# Fitting a nanobody to a PIN domain

A tyrosine stands on a helix of our target, a PIN domain-containing protein from Bacteroidota. The starting nanobody surrounds its ring with side chains and hydrogen-bonds to it through the framework backbone. Nearby, the target offers a mix of hydrophobic and charged residues. Every structure and binding effect described here is computed, not measured at the bench.

The target sequence: MDRIFVDTDVIIDLLIDRKPFSDQAAIILSLSEYGNFKVYVSALTFANCYYILRKFSSHQKVISKLVQLSQIVEIMNVTKESILYSLHSSFKDFEDSIQHETAKSDTQIKLLITRNIKDYRKSNLSILSPEDYLKSL

The starting nanobody: EVQLVESGGGLVQAGESLRLSCAASGSDEEFAFMGWYRQPPGKQREGVAAIDLDVRTYYAESVKGRFAISKANAKNTVYLQMNSLRPEDTAVYYCKVRTSLFSYWGQGTQVTVSS

This is the structural model for those sequences.
Amino acid sequence: MDRIFVDTDVIIDLLIDRKPFSDQAAIILSLSEYGNFKVYVSALTFANCYYILRKFSSHQKVISKLVQLSQIVEIMNVTKESILYSLHSSFKDFEDSIQHETAKSDTQIKLLITRNIKDYRKSNLSILSPEDYLKSL
Amino acid sequence: EVQLVESGGGLVQAGESLRLSCAASGSDEEFAFMGWYRQPPGKQREGVAAIDLDVRTYYAESVKGRFAISKANAKNTVYLQMNSLRPEDTAVYYCKVRTSLFSYWGQGTQVTVSS
Repeated sequence: MDRIFVDTDVIIDLLIDRKPFSDQAAIILSLSEYGNFKVYVSALTFANCYYILRKFSSHQKVISKLVQLSQIVEIMNVTKESILYSLHSSFKDFEDSIQHETAKSDTQIKLLITRNIKDYRKSNLSILSPEDYLKSL
Repeated sequence: EVQLVESGGGLVQAGESLRLSCAASGSDEEFAFMGWYRQPPGKQREGVAAIDLDVRTYYAESVKGRFAISKANAKNTVYLQMNSLRPEDTAVYYCKVRTSLFSYWGQGTQVTVSS
């Protein structure tokens, strides 16, 4: 079963219903339930989603959304090793380095999906936007 | 509340065809993803065919070339044309739609293919 890592920005688009990106994210999640691939996100994604959504919704409403998300995706640990490596990495964005290292911690993950492709241009993972991934199927 | 109505199931002989229909109501907007799952006896539910907002179609390998999903003229309605049916296609077929995080399931319709 293929394993794909989905970045926080894609999940945020889904949760705040930012068109057209929210539809693309919803399609990817639906296809993962179909089939031969599984969607992975970092534990950091959940923390970031909670922080952002709490600006617009009550704790109870935000937790309800995150419970639904947790039933669809696999959640990956953010390890000490990922943090220590990211403190010395050449990534401009510290969080993106953590996401990248988290995705790399599972050698079966070959693909990272994000709208911020330029932030990962030095990566040895395949980096695709949601739109480009859907076109490749 | 979103509600789904499936129809078209039944008992057929191997090699015959069936057409399933699913109509979703309770939303003014089109769903991002509409599709069919099936649960064979004693097995886990598996995806069969789906169609998205851009009318891209997706099929399980086991049904490619035999099954065709399409959108009807009626809003939020899809058909699954099932041709060249085999006994291993026997399952309860469920319609599923997704908006954002939420998906909605039909009650299922039985398809039985005898040899």

Residues are numbered sequentially along each chain, not by an antibody scheme. Each design makes its swaps on the best nanobody so far, which we call the working design.

## 1. A50M

The nanobody's Ala50, in the CDR2 loop, sits against that tyrosine, the target's Tyr34. With A50M, would you expect a stronger or weaker binder?

Much weaker, by prediction, so alanine stays. No reliable bound structure emerges, but methionine is probably too long for the space beside the ring.

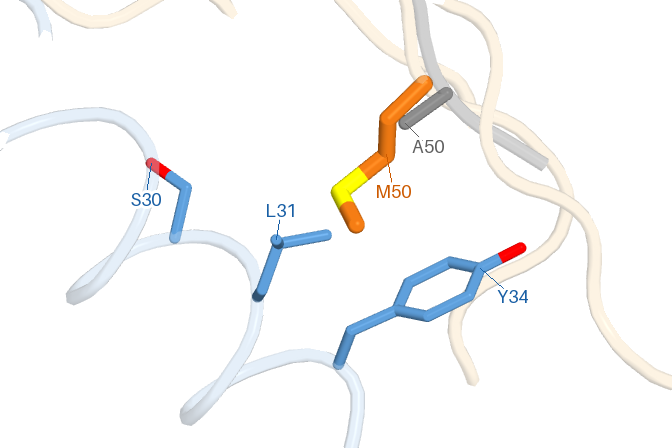
A50M beside target Ser30, Leu31 and Tyr34, with the old side chain gray, the new one orange and the target's residues blue. Only one of the repeated predictions is pictured each time, with dashes for its possible hydrogen bonds; a bond that most other predictions lack is treated as absent in the text.

## 2. R98Y

Arg98, in the nanobody's CDR3, touches target Ala26, hydrogen-bonds to Ser30 and forms a salt bridge with Glu33. Does R98Y damage predicted binding?

It does, and the swap is dropped. The tyrosine's placement is uncertain, but a neutral ring cannot supply the salt bridge, which may account for the loss.

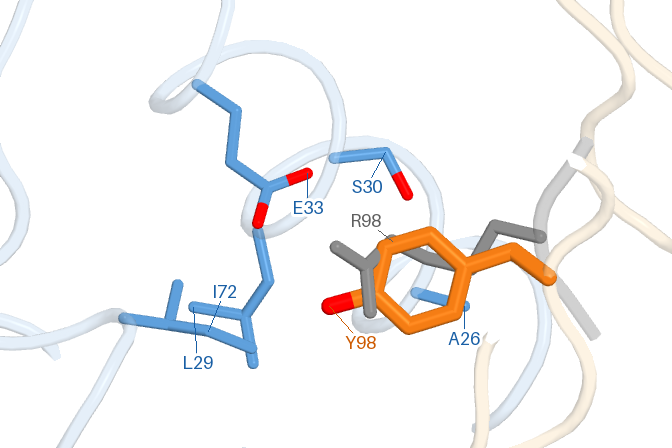
R98Y with target Ala26, Ser30 and Glu33.

## 3. Y58R+S100F

The nanobody's Tyr58 in CDR2 rests on target Leu31, while its Ser100 in CDR3 hydrogen-bonds to the backbone of target Leu14. Is Y58R+S100F predicted to bind more or less avidly than the working design?

Far less avidly in the model, so neither swap is kept. There is no dependable complex to inspect. A charge beside leucine or a bulky ring near the target's backbone could each be responsible.

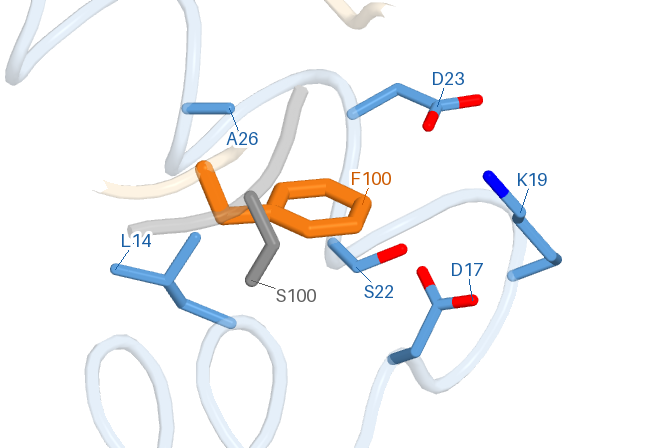
S100F with target Leu14, Asp17, Lys19 and their neighbors.

## 4. R56D+F102M

Arg56 in CDR2 only grazes target Leu134 and Lys135, and Phe102 in CDR3 lies against target Gln68. Does predicted binding go up, go down or stay flat after R56D+F102M?

Sharply down, and the pair is discarded. With no trustworthy structure and both swaps made together, we cannot separate the charge reversal from the loss of the aromatic ring.

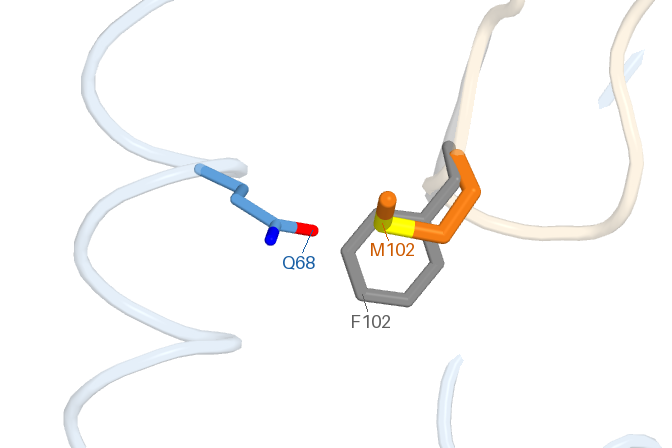
F102M next to target Gln68.

## 5. R56Y+K96R

Arg56 skims target Leu134 and Lys135, while Lys96 in CDR3 forms a salt bridge with target Glu33. Would you expect R56Y+K96R to strengthen or weaken binding?

The prediction is much weaker, and the working design stands. The model settles on no clear arrangement. Position 56 loses its charge and position 96 gains a broader tip, and either might disturb the fit.

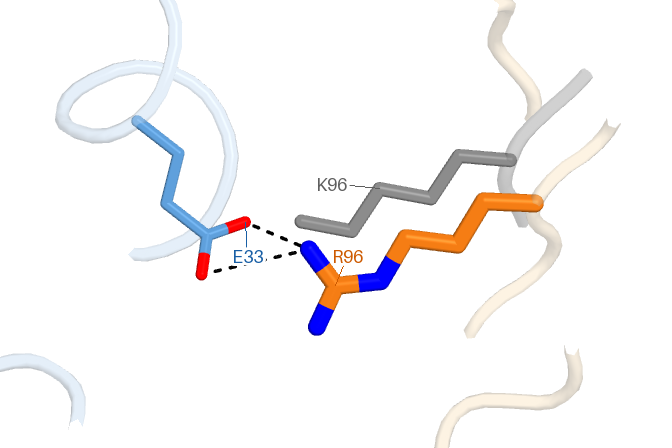
K96R next to target Glu33.

## 6. L101G

Leu101 in CDR3 reaches into a pocket lined by the target's Leu14, Leu15, Lys65, Gln68 and Leu69. Does L101G harm modelled binding?

Yes, severely, so glycine is rejected. The bound geometry is unresolved, but removing the side chain presumably empties a largely hydrophobic pocket and may loosen the loop.

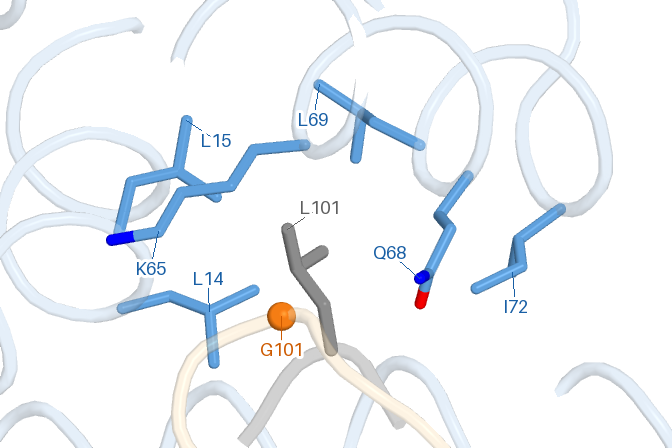
L101G among target Leu14, Leu15, Lys65, Gln68 and Leu69.

## 7. R98N

Back to the nanobody's Arg98, which spans target Ala26, Ser30 and Glu33. Should we expect the R98N variant to bind more or less avidly?

Far less avidly, the prediction says, so arginine remains. No convincing complex appears. Asparagine, like tyrosine, lacks the charge to pair with Glu33, and its shorter reach may add to the cost.

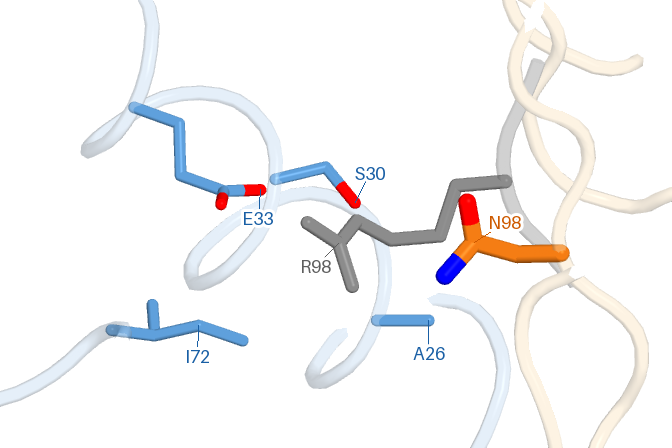
R98N with target Ala26, Ser30 and Glu33.

## 8. L101I

The nanobody's Leu101 sits among target Leu14, Leu15, Lys65, Gln68 and Leu69, and L101I exchanges it for its isomer. Up, down or flat for predicted binding?

Up, by a lot, and this becomes the working design. Ile101 keeps the pocket contacts except Leu14. Elsewhere, the nanobody's Glu29 gains a salt bridge with target Lys19, and its Phe102 now meets target Lys65. Isoleucine has the same bulk but branches closer to the backbone, so it may seat the loop better while still filling the pocket.

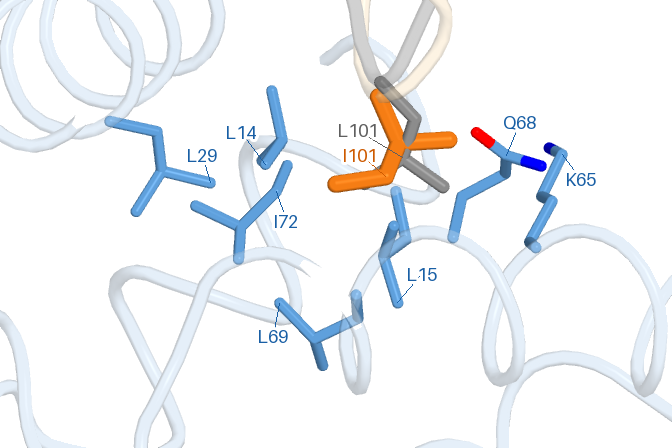
L101I among target Leu14, Leu15, Lys65, Gln68 and Leu69.

## 9. L53N+R56E

In the working design's CDR2, Leu53 touches target Asp23 and Arg56 now leans on target Leu134. Would you predict a stronger or weaker binder from L53N+R56E?

Weaker, as computed, so both are set aside. Asn53 stays against Asp23 and adds a hydrogen bond, but Glu56 finds no lasting partner, and the nanobody's Glu29 loses its bridge to target Lys19. Those losses may outweigh the new bond, though neither swap can be singled out.

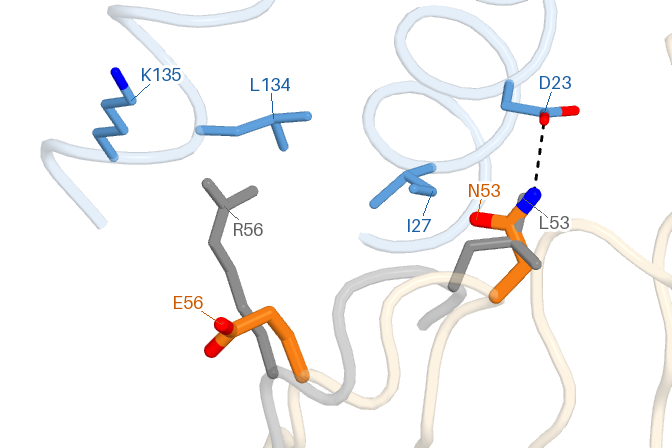
L53N+R56E with target Asp23, Ile27, Leu134 and Lys135.

## 10. I101V

The nanobody's Ile101 contacts target Leu15, Lys65, Gln68 and Leu69. Does I101V, which trims one carbon, hurt predicted binding?

It does, so isoleucine stays. Val101 reaches the same residues and Leu14 as well, so the contacts alone don't explain the drop. The smaller side chain probably fills the pocket less snugly.

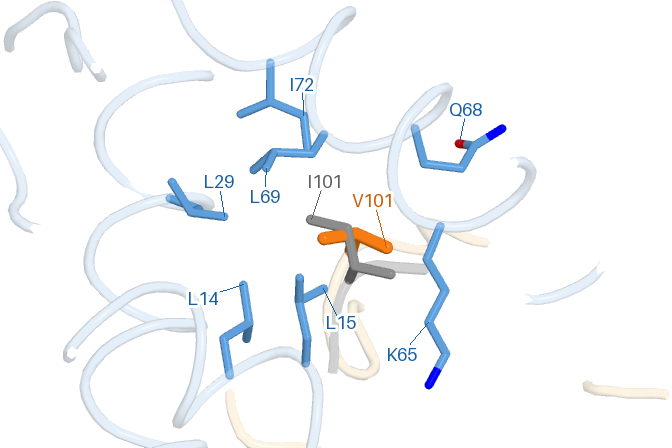
I101V among target Leu14, Leu15, Lys65, Gln68 and Leu69.

## 11. T99Y+S100A

In CDR3, Thr99 has no consistent contact with the target, and Ser100 hydrogen-bonds to the backbone of target Leu14. Is T99Y+S100A expected to bind more or less avidly?

More avidly, by prediction, and both swaps join L101I in the working design. Tyr99 lies against target Asp17 and Lys19 and hydrogen-bonds to Asp17. Ala100 trades serine's hydrogen bond for contact with Asp17, and Ile101 picks up target Leu14.

Meanwhile, the nanobody's Arg56 leaves target Leu134, and its Glu29 loses the Lys19 bridge but also escapes the like charge of target Asp17. The added packing and eased repulsion could both help, and the credit belongs to the pair.

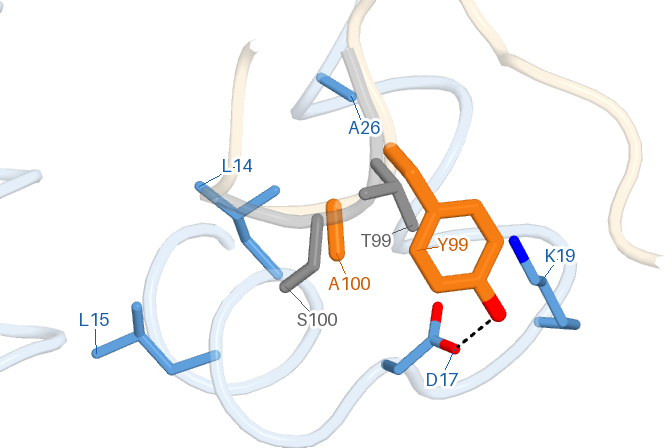
T99Y+S100A with target Leu14, Asp17 and Lys19.

## 12. D52G

Asp52 in CDR2 rests against target Ile27. After D52G, is modelled binding up, down or flat?

Down, so aspartate is retained. Gly52 makes no stable contact, and a new hydrogen bond from the nanobody's Arg56 to the backbone of target Leu134 apparently fails to compensate. Even a charged side chain can offer useful packing, and glycine may also make the loop floppier.

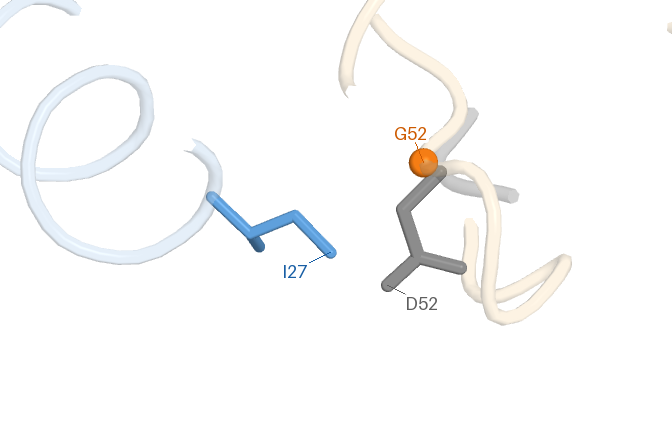
D52G next to target Ile27.

## 13. L53I

Next door, the nanobody's Leu53 touches target Asp23. Would you expect L53I to give a stronger or weaker binder?

Stronger, in the model, and the swap enters the working design. Ile53 still touches Asp23, so the contacts don't reveal why. Branching nearer the backbone may suit the loop's shape.

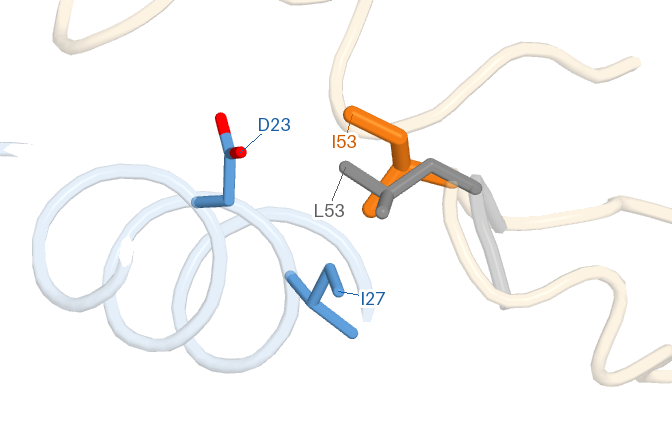
L53I with target Asp23 and Ile27.

## 14. F33L

Phe33 in CDR1 covers the target's Ile27, Ser30, Leu31 and Tyr34. Does F33L damage predicted binding?

It does, and phenylalanine stays. Leu33 merely brushes Ser30 and Tyr34, and the backbone hydrogen bonds from framework Trp36 and Ala49 to Tyr34 disappear. The nanobody's Tyr37 does gain packing and a hydrogen bond with target Glu33. The broad ring of Phe33 seems both to cover the helix and to help hold Tyr34 against the framework.

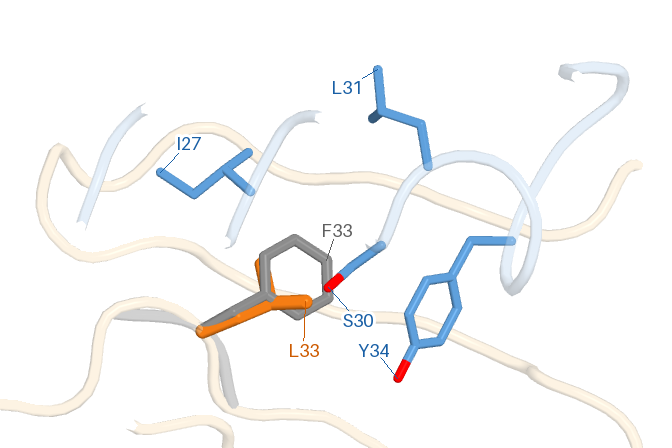
F33L with target Ile27, Ser30, Leu31 and Tyr34.

## 15. I101A

The nanobody's Ile101 now meets target Leu14, Leu15, Lys65, Gln68 and Leu69. Is I101A predicted to bind more or less avidly?

Far less avidly, as modelled, so the swap is dropped. Ala101 reaches only Leu14, and neighboring Ala100 loses touch with target Asp17. Together with glycine and valine, this suggests that the pocket needs a full-sized hydrophobic side chain.

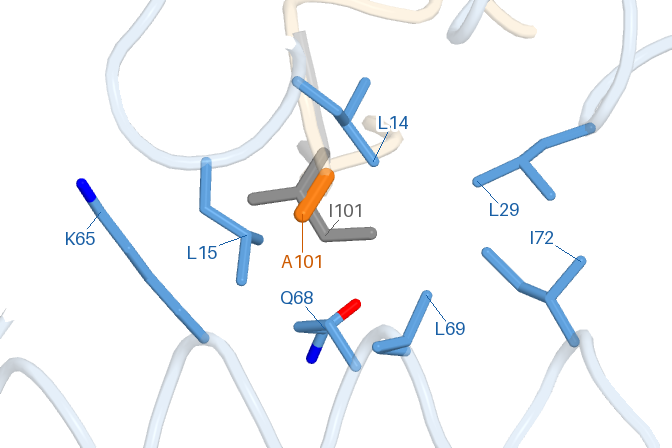
I101A among target Leu14, Leu15, Lys65, Gln68 and Leu69.

## 16. K96R

The nanobody's Lys96 forms a salt bridge with target Glu33. With K96R alone, does predicted binding rise, fall or stay flat?

It stays about flat, and the working design keeps lysine. Arg96 makes the same bridge, so either positive side chain seems to serve. That casts suspicion on R56Y in design 5, although the surrounding sequence has since changed.

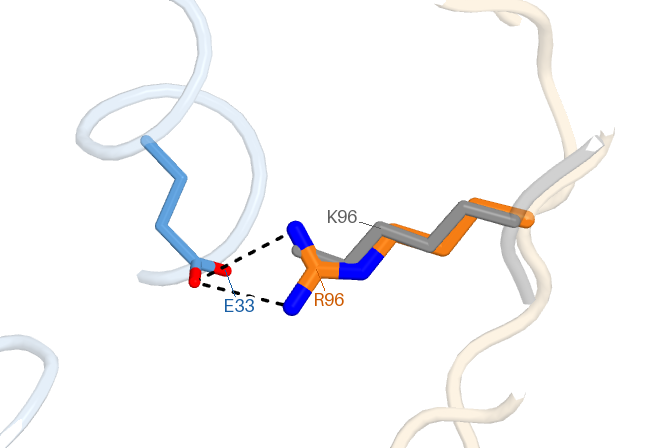
K96R beside target Glu33.

## What this target wants

The best nanobody is design 13, which carries L53I+T99Y+S100A+L101I. It is predicted to bind far better than the start, with a confidently modelled interface.

Its sequence: EVQLVESGGGLVQAGESLRLSCAASGSDEEFAFMGWYRQPPGKQREGVAAIDIDVRTYYAESVKGRFAISKANAKNTVYLQMNSLRPEDTAVYYCKVRYAIFSYWGQGTQVTVSS

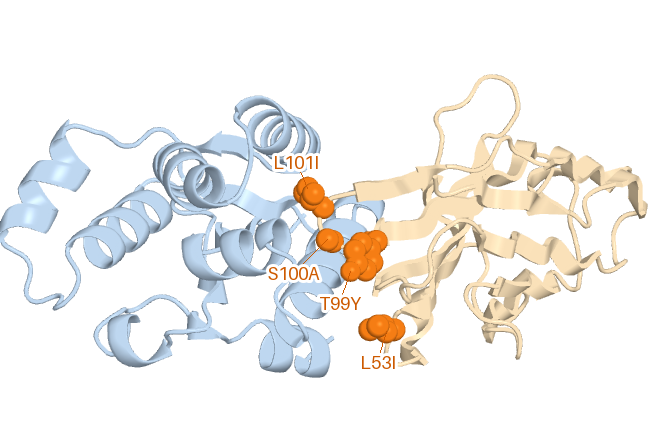
The final complex, with the target pale blue, the nanobody pale orange and the side chains that differ from the start as orange spheres.

The predictions favor a well-filled pocket around target Leu14, Leu15 and Leu69. At nanobody position 101, isoleucine beats leucine and valine, while alanine and glycine are very costly. Beside it, Tyr99 and Ala100 are favored as a pair against the target loop bearing Asp17 and Lys19.

Around target Tyr34, the models prefer an aromatic ring at nanobody position 33 and a small residue at 50, with the framework's backbone hydrogen bonds intact. Along the same helix, they favor keeping the nanobody's Asp52 against target Ile27 and placing Ile53 against target Asp23.

Target Glu33 appears to want positive partners: arginine at nanobody position 98, and lysine or arginine at 96. Overall, the predictions advise against removing the charge at 98, crowding position 50, or shrinking the side chains at 33, 52 and 101.